The binder covers a largely helical surface of a DUF305 domain-containing protein from Mycobacteriaceae. Methionine, isoleucine and leucine side chains form a hydrophobic patch there, bordered by histidines and charged residues.

Target sequence: MRVTAWFAAMATVAVVSACGESSPTPDTQSTKHNGADVTFAEKMIPHHQQALDMSAMVPSHTANRELIVMAKHIALDQQAQIDTLQGLLQQWGEPAAPDHMEHGGMSMDGMVDAATMDELPTLTGPEFDDLWLRSMITHHKGAIAMAGPETAQGENQTAVKMAKIIVE

Starting minibinder, 63 residues: SLSPAVLRKVEQAALSLIFFRPAKRMSRAELREKFDEAMADEPLSDEDRERAFRVFLSLAKGQ

Computed backbone of the complex, before any changes:
């Protein structure tokens, strides 16, 4: 009689306690983000795409085997980071980042300007190597500068970890 | 001043390091070791070798 109803109410409370198994998962951490994370992903993707474009030139413009190997490894690393950042933007419900920047702070971000991008494919051998190396070093230092705010202000652990690898 | 060929070799060594090694956490002694390996076959005076090392440090440490 009354005892049976009382046990049913207690069983209901126990079921509510079992709902606590819906605790945080890795997916919850992958969706956590702020405006700094979005800005980092949106700016870094076209920045890295330029590094891919520059690296693709190398095998047909120089016989420097060490540079050819280095450019291949840079391209693989930068492509993996692009893929990760595009995946994050998609998970956050943000538009895919543009493949190339149409405008921006070229000297501050270390982006290679249009004149240099037009000149590189006209060069071969040591002259190509000289311009490519100087441009790529400046370009990577720009990536470090862009990653700095993300390390300090980002909330997405995947994006912040990538930014720390770039800076550190 | 360093020749273009020497500077190119220093820049290539530094770029390889900053993309593929945690150069920012390496001691000056570890960076010196990497520099000496990369420049082992380069005939430089002691003065030019130290100048090239300072350029290498500036590139690798992001100064």
């Amino acid at each position: 009689m009354r005892v049976t109803a009382w046990f049913a109410a207690m069983a209901t409370v126990a079921v509510v306690s079992a709902c606590g198994e819906s605790s945080p998962t890795p997916d919850t951490q992958s969706t956590k983000h702020n405006g700094a994370d979005v800005t980092f992903a949106e700016k870094m993707i076209p920045h890295h795409q330029q590094a891919l474009d520059m690296s693709a030139m190398v095998p047909s413009h120089t016989a420097n085997r060490e540079l050819i190997v280095m450019a291949k490894h840079i391209a693989l690393d930068q492509q993996a980071q692009i893929d990760t950042l595009q995946g994050l933007l998609q998970q956050w419900g943000e538009p895919a980042a543009p493949d190339h920047m149409e405008h921006g702070g070229m000297s501050m971000d270390g982006m290679v300007d249009a004149a240099t991008m037009d000149e590189l494919p006209t060069l071969t051998g040591p002259e190509f190597d000289d311009l490519w190396l100087r441009s790529m070093i400046t370009h990577h230092k720009g990536a470090i500068a862009m990653a700095g705010p993300e390390t300090a202000q980002g909330e997405n652990q995947t994006a912040v970890k990538m930014a720390k690898i770039i800076v550190e | 001043s360093l020749s273009p060929a020497v500077l190119r070799k220093v820049e290539q060594a530094a770029l390889s390091l900053i993309f593929f090694r945690p150069a920012k956490r390496m001691s000056r002694a570890e960076l010196r070791e990497k520099f000496d390996e990369a420049m082992a076959d380069e005939p430089l005076s002691d003065e030019d070798r130290e100048r090239a090392f300072r350029v290498f440090l500036s590139l690798a440490k992001g100064q």

The binder's first helix lays Leu15, Ile18, Phe19 and Phe20 on this patch, with Arg8, Glu11 and Gln12 also touching the target. Arg25 in the following loop and Leu59 in helix 3 add further contacts. Each variant is made from the best design so far, called the parent, and compared with it. All structures and binding outcomes are predictions from a modeled interface, not measurements.

## Variant 1: Leu15→Trp

If Leu15→Trp is introduced, binding is predicted to weaken. Leu15 sits at the center of the interface, among target Met70, Ile74, Trp132, Met136 and Ile137. The variant cannot be placed reliably on the target, but a likely explanation is that an indole ring is too large for this site.

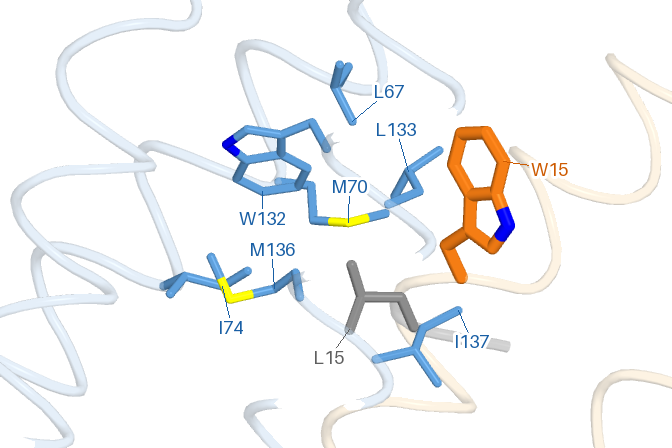
Leu15→Trp, with the old side chain gray, the new one orange, and target residues including Met70, Trp132 and Met136 blue. These views use one predicted model apiece and draw its polar contacts as dashes; the text counts only contacts that most of the models share.

## Variant 2: Arg8→Glu

The binder is changed by Arg8→Glu, and the expected result is weaker binding. Arg8 lies against target Pro126 and Asp129 and forms a salt bridge with Asp130. The new arrangement is uncertain, though the two aspartates would probably repel a glutamate.

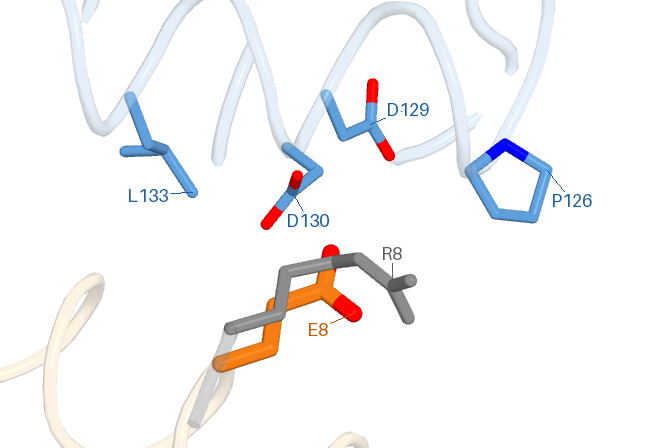
Arg8→Glu beside target Pro126, Asp129 and Asp130.

## Variant 3: positions 20 and 58

The affinity of the Phe20→Val, Ser58→Gln variant is estimated to be lower than the parent's. Phe20 rests on target His73 and Ile74, while binder Ser58 in helix 3 only grazes target Lys141. No dependable pose emerges. Valine may be too short to replace the ring, but the two effects cannot be separated.

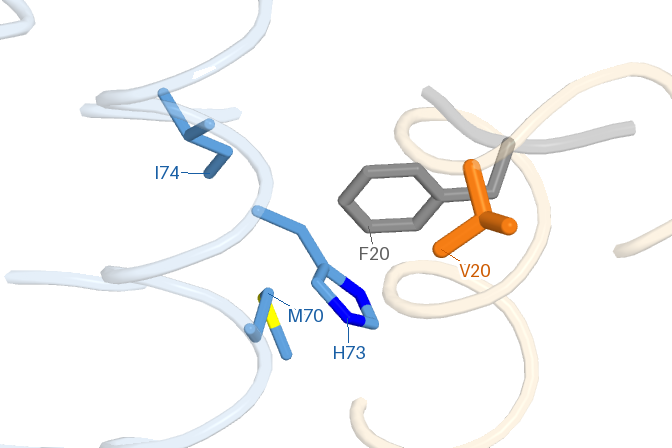
Phe20→Val with target Met70, His73 and Ile74.

## Variant 4: positions 8, 12 and 18

With Arg8→Tyr, Gln12→Gly and Ile18→Tyr introduced, predicted affinity falls. In the parent, Gln12 hydrogen-bonds to target Asn64 and Glu66, and Ile18 touches target His140. The new contacts are unresolved. Tyrosine cannot keep the salt bridge of Arg8, and glycine gives up the side-chain hydrogen bonds and tends to loosen helices, so several causes are possible.

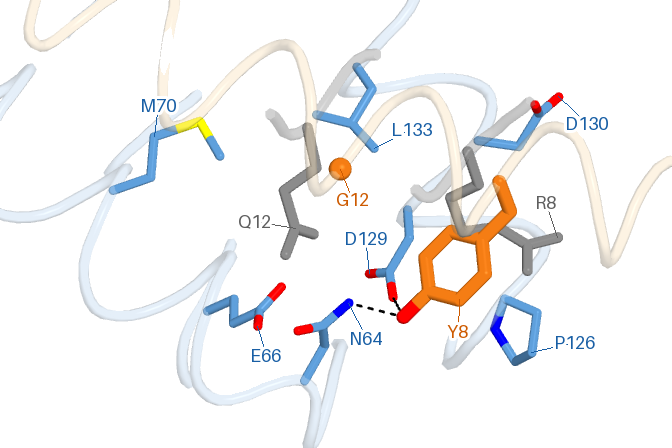
Arg8→Tyr and Gln12→Gly near target Asn64, Glu66 and Asp130.

## Variant 5: Ser16→Tyr

In models of the complex, the Ser16→Tyr variant binds far more favorably than the parent. Serine at this helix 1 position hardly reaches target Met70, whereas tyrosine packs against it. Aromatic rings pair well with methionine, and covering more of the hydrophobic patch plausibly explains the gain. This variant becomes the parent.

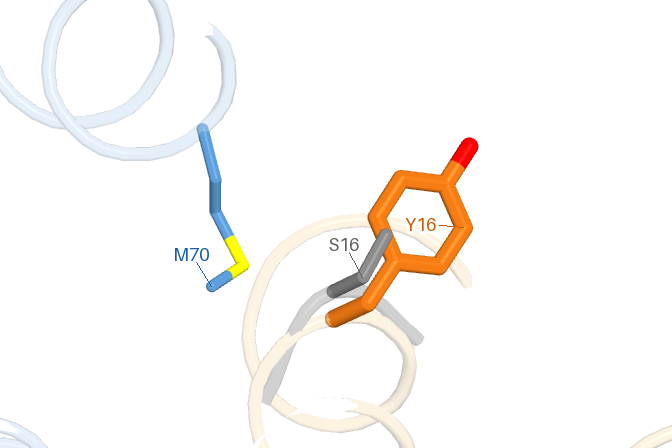
Ser16→Tyr next to target Met70.

## Variant 6: positions 8, 12 and 59

If Arg8→Pro, Gln12→Lys and Leu59→Phe are introduced, binding is expected to weaken greatly. In the parent, Arg8 and Gln12 make their polar contacts, and Leu59 has a backbone hydrogen bond with target Lys141. The variant has no trustworthy pose. Proline removes the charge at position 8 and may distort helix 1, although its share of the loss is unknown.

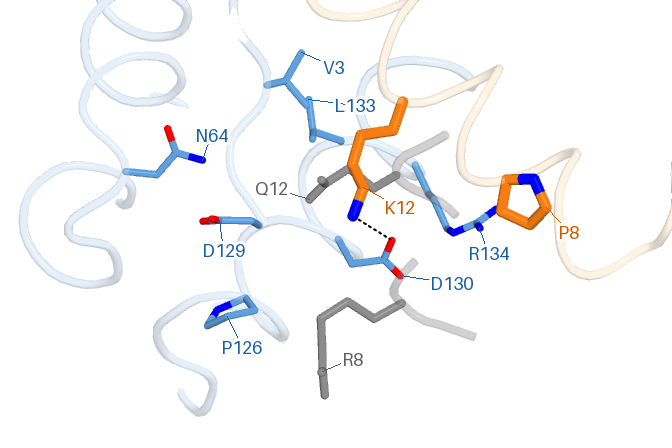
Gln12→Lys and Arg8→Pro with target Asn64, Asp130 and Leu133.

## Variant 7: positions 18 and 20

The binder receives Ile18→His and Phe20→Thr, and predicted binding is severely impaired. His18 gains a hydrogen bond to target His140 but loses isoleucine's contact with Ile137. Thr20 keeps target His73 and loses Ile74. The binder also shifts: Tyr16 and Phe19 gain contacts, while Arg8 leaves target Pro126 and Asp129, and Leu15 leaves target Trp132. The new interactions apparently fail to repay the lost packing.

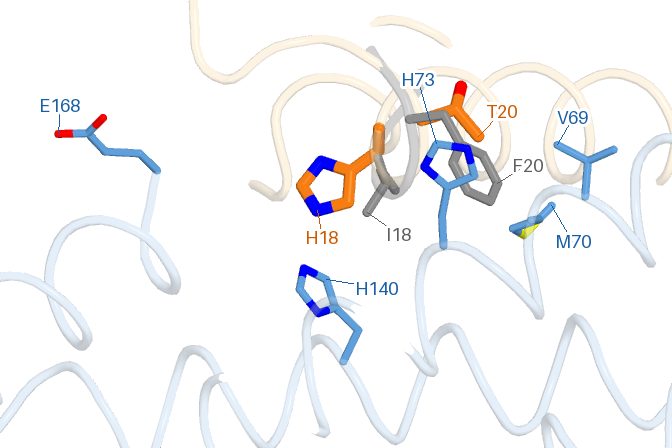
Phe20→Thr and Ile18→His near target His73 and His140, with the old binder overlaid on the new pose.

## Variant 8: positions 12, 18 and 19

Affinity with Gln12→Trp, Ile18→Gln and Phe19→Tyr is estimated to be far below the parent's. Ile18 contacts target Ile137 and His140, and Phe19 nestles among target Ile74, Gln78, Met136 and His140. Adding polar groups to that packing could be costly, but without a reliable structure the cause stays open.

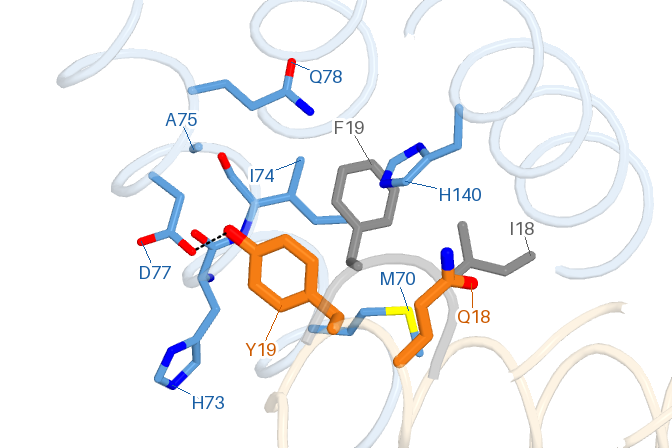
Phe19→Tyr and Ile18→Gln among target Ile74, Gln78 and His140.

## Variant 9: positions 8, 11 and 18

With Arg8→Tyr, Glu11→Met and Ile18→Asn in place, computed affinity drops sharply. The parent's Glu11 lies on target Leu133 and Ile137, which ought to suit methionine. Losing the Arg8 salt bridge and the Ile18 packing seems the likelier problem, though the model settles on no clear pose.

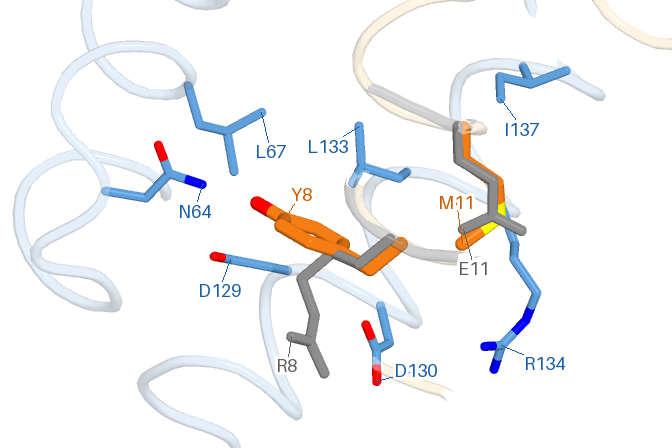
Arg8→Tyr and Glu11→Met near target Asp130, Leu133 and Ile137, with the variant overlaid on the parent's pose.

## Variant 10: positions 12 and 22

In the modeled complex, the Gln12→Ile, Pro22→Gly variant binds about as favorably as the parent. Ile12 gives up glutamine's hydrogen bonds and packs against target Glu66, Met70 and Leu133. In the loop, Gly22 forms a backbone-to-backbone hydrogen bond with target Glu168. Phe20 gains target Asp77, while Leu15 loses target Trp132 and Tyr16 loses target Met70. These changes may cancel, and the parent stays.

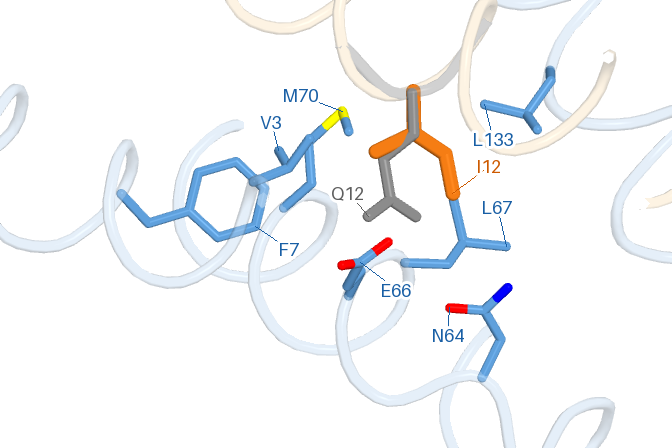
Gln12→Ile near target Glu66, Met70 and Leu133, with the old binder overlaid on the new pose.

## Variant 11: positions 18, 20 and 25

If Ile18→Val, Phe20→Tyr and Arg25→His are introduced, binding is predicted to weaken. Val18 no longer reaches target Ile137, and Tyr20 trades packing on target His73 and Ile74 for a hydrogen bond to Asp77. His25 touches target Glu168 without arginine's salt bridge, and the bridge from Arg8 to target Asp130 also disappears. Both lost packing and lost charge pairing may contribute.

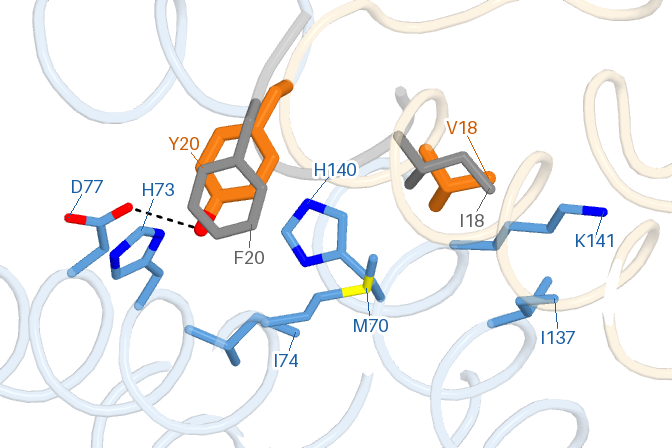
Phe20→Tyr and Ile18→Val with target His73, Asp77, Ile137 and His140.

## Variant 12: positions 20 and 59

The binder is changed by Phe20→Thr and Leu59→Trp, and a large loss in predicted binding follows. Its placement is uncertain. As in variant 7, threonine is probably a poor substitute for the ring over target His73 and Ile74, but neither variant tests it alone.

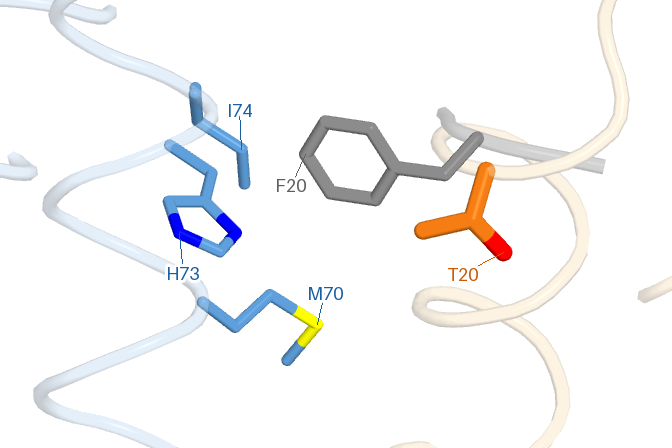
Phe20→Thr near target His73 and Ile74, with the variant overlaid on the parent's pose.

## Variant 13: positions 12, 22 and 59

The Gln12→Ile, Pro22→Lys, Leu59→Trp variant has a lower estimated affinity than the parent. Ile12 exchanges its predecessor's hydrogen bonds for packing, and Lys22 adds a salt bridge to target Glu168. Trp59 touches target Ile137 but lacks the backbone hydrogen bond with Lys141, and Leu15 loses target Trp132 while gaining Ile74. This mixture offers no clear explanation.

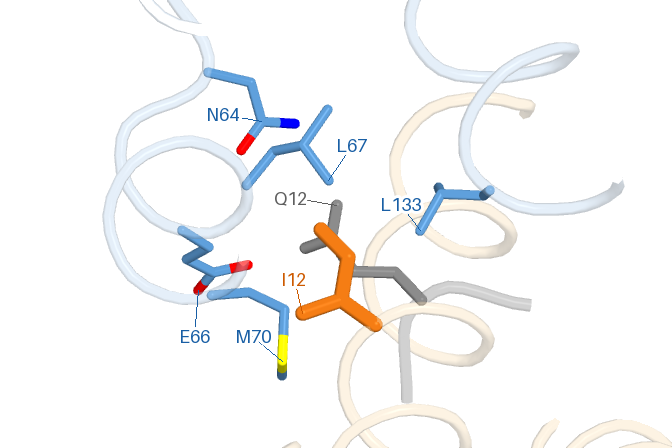
Gln12→Ile among target Glu66, Leu67 and Leu133.

## Variant 14: positions 8 and 11

With Arg8→Met and Glu11→Asp introduced, predicted affinity falls steeply. No convincing pose is found. Methionine cannot form the salt bridge with target Asp130, and aspartate offers less aliphatic chain than glutamate to target Leu133 and Ile137, so either could be responsible.

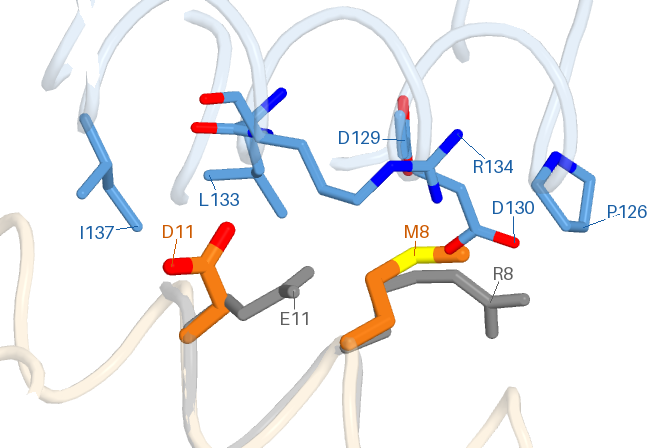
Arg8→Met and Glu11→Asp near target Asp130, Leu133 and Ile137, with the variant overlaid on the parent's pose.

## Variant 15: positions 16 and 58

As modeled, the Tyr16→Met, Ser58→Asp variant binds less favorably than the parent. Met16 touches target Trp6 and Phe7 as well as Met70, and Asp58 keeps the backbone hydrogen bond with target Lys141. The contacts do not account for the decline. A rigid ring may serve better at position 16, or the new charge may be unfavorable.

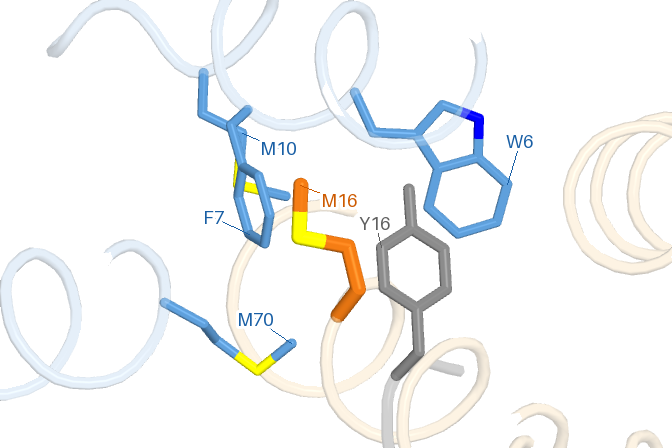
Tyr16→Met with target Trp6, Phe7, Met10 and Met70.

## Variant 16: positions 11, 22 and 40

If Glu11→Ile, Pro22→Gly and Ala40→Lys are introduced, binding is expected to stay about the same. Ile11 keeps target Leu133 and Ile137 and adds Arg134, perhaps offset by Leu15 losing target Trp132. The binder's loop residues Gly22 and Lys40 make no lasting contact. The parent is retained.

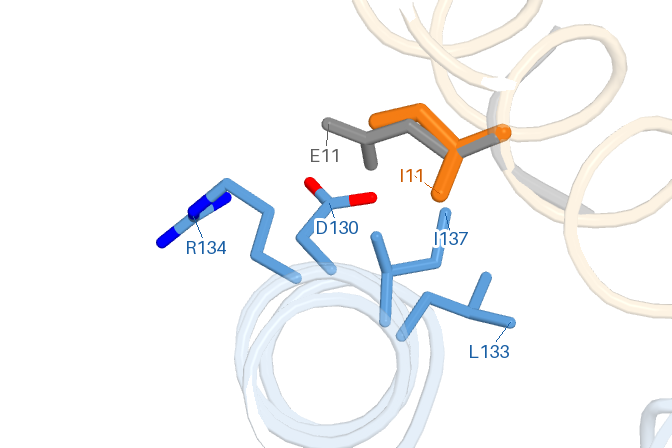
Glu11→Ile beside target Leu133, Arg134 and Ile137.

## Variant 17: positions 11 and 25

The binder receives Glu11→Tyr and Arg25→Gln, and predicted binding is enhanced. Tyr11 lies on target Leu133 and Ile137 and also reaches Arg134, while Gln25 loses the salt bridge and only brushes target Glu168. A ring plausibly suits this largely nonpolar stretch better than a carboxylate, although Tyr11 is not tested alone. Both substitutions are carried forward.

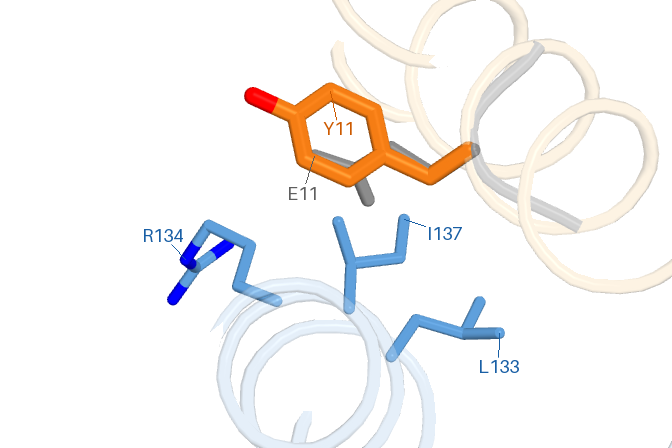
Glu11→Tyr near target Leu133, Arg134 and Ile137, with the old binder overlaid on the new pose.

## Variant 18: positions 18, 24 and 59

Affinity with Ile18→Met, Lys24→Gln and Leu59→Ala is estimated to be higher than the parent's. In this parent Ile18 touches only target His140, whereas Met18 spans target Ile137, His140 and Lys141, with a backbone hydrogen bond to His140. In the loop, Lys24 skims target Val167, but Gln24 packs against target Ile144, Val167 and Glu168. Ala59 touches target Ile137 and keeps its backbone hydrogen bond with Lys141, and binder Ser58 regains one. Broader coverage of this end of the site probably helps, and all three substitutions are carried forward.

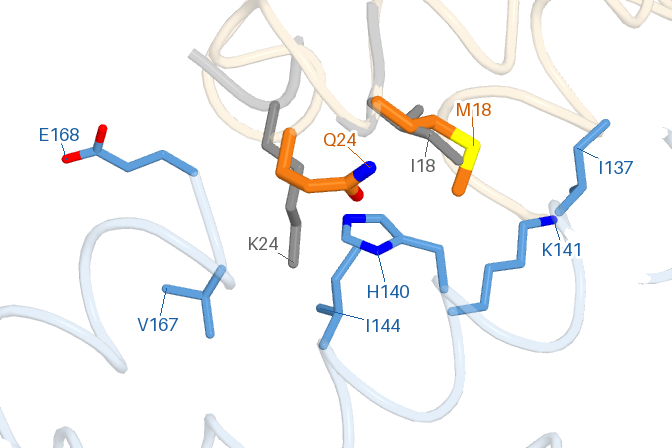
Ile18→Met and Lys24→Gln with target His140, Lys141, Ile144 and Val167.

## Variant 19: Gln12→Tyr

With Gln12→Tyr introduced, computed affinity holds about steady. Tyr12 loses the hydrogen bond to target Asn64, keeps Leu67 and Leu133, and adds Glu66 and Met70. The extra packing seems to balance the lost bond, and the parent keeps Gln12.

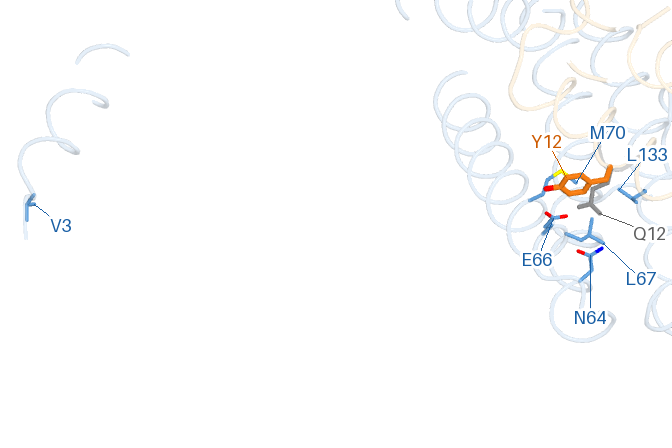
Gln12→Tyr among target Asn64, Glu66, Leu67, Met70 and Leu133.

## The best design and what the target favors

Variant 18 is the best design overall, with a confidently modeled interface and far better predicted binding than the start. It carries Glu11→Tyr, Ser16→Tyr, Ile18→Met, Lys24→Gln, Arg25→Gln and Leu59→Ala.

Final sequence: SLSPAVLRKVYQAALYLMFFRPAQQMSRAELREKFDEAMADEPLSDEDRERAFRVFLSAAKGQ

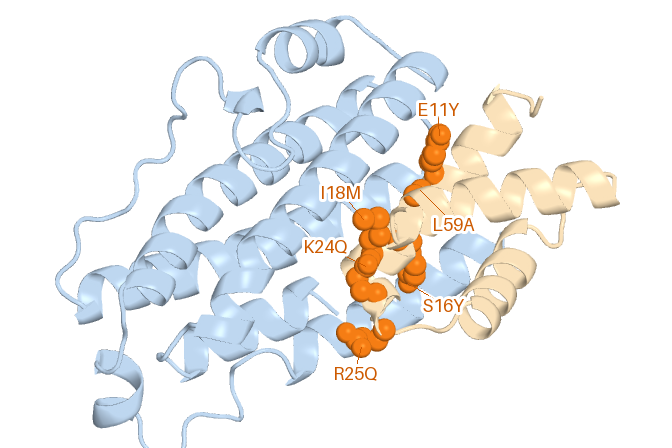
The final complex, with the target pale blue, the binder pale orange and side chains that differ from the start as orange spheres.

The predictions favor a binder whose first helix presents a broad hydrophobic face: leucine at 15, phenylalanines at 19 and 20, and tyrosine at 16, which in the final model covers target Trp6, Met10 and Met70. At the edge, they favor arginine at 8, opposite target Asp130. Tyr11, Met18, Gln24 and Ala59 extend the packing, though each is supported only in combination. Position 12 accepts glutamine or tyrosine, and the salt bridge from position 25 appears dispensable.

The clearest things to avoid are tryptophan at 15 and a negative charge at 8. Smaller or more polar residues at 18 and 20 also occur only in variants predicted to bind worse, always alongside other substitutions, even when they add a hydrogen bond.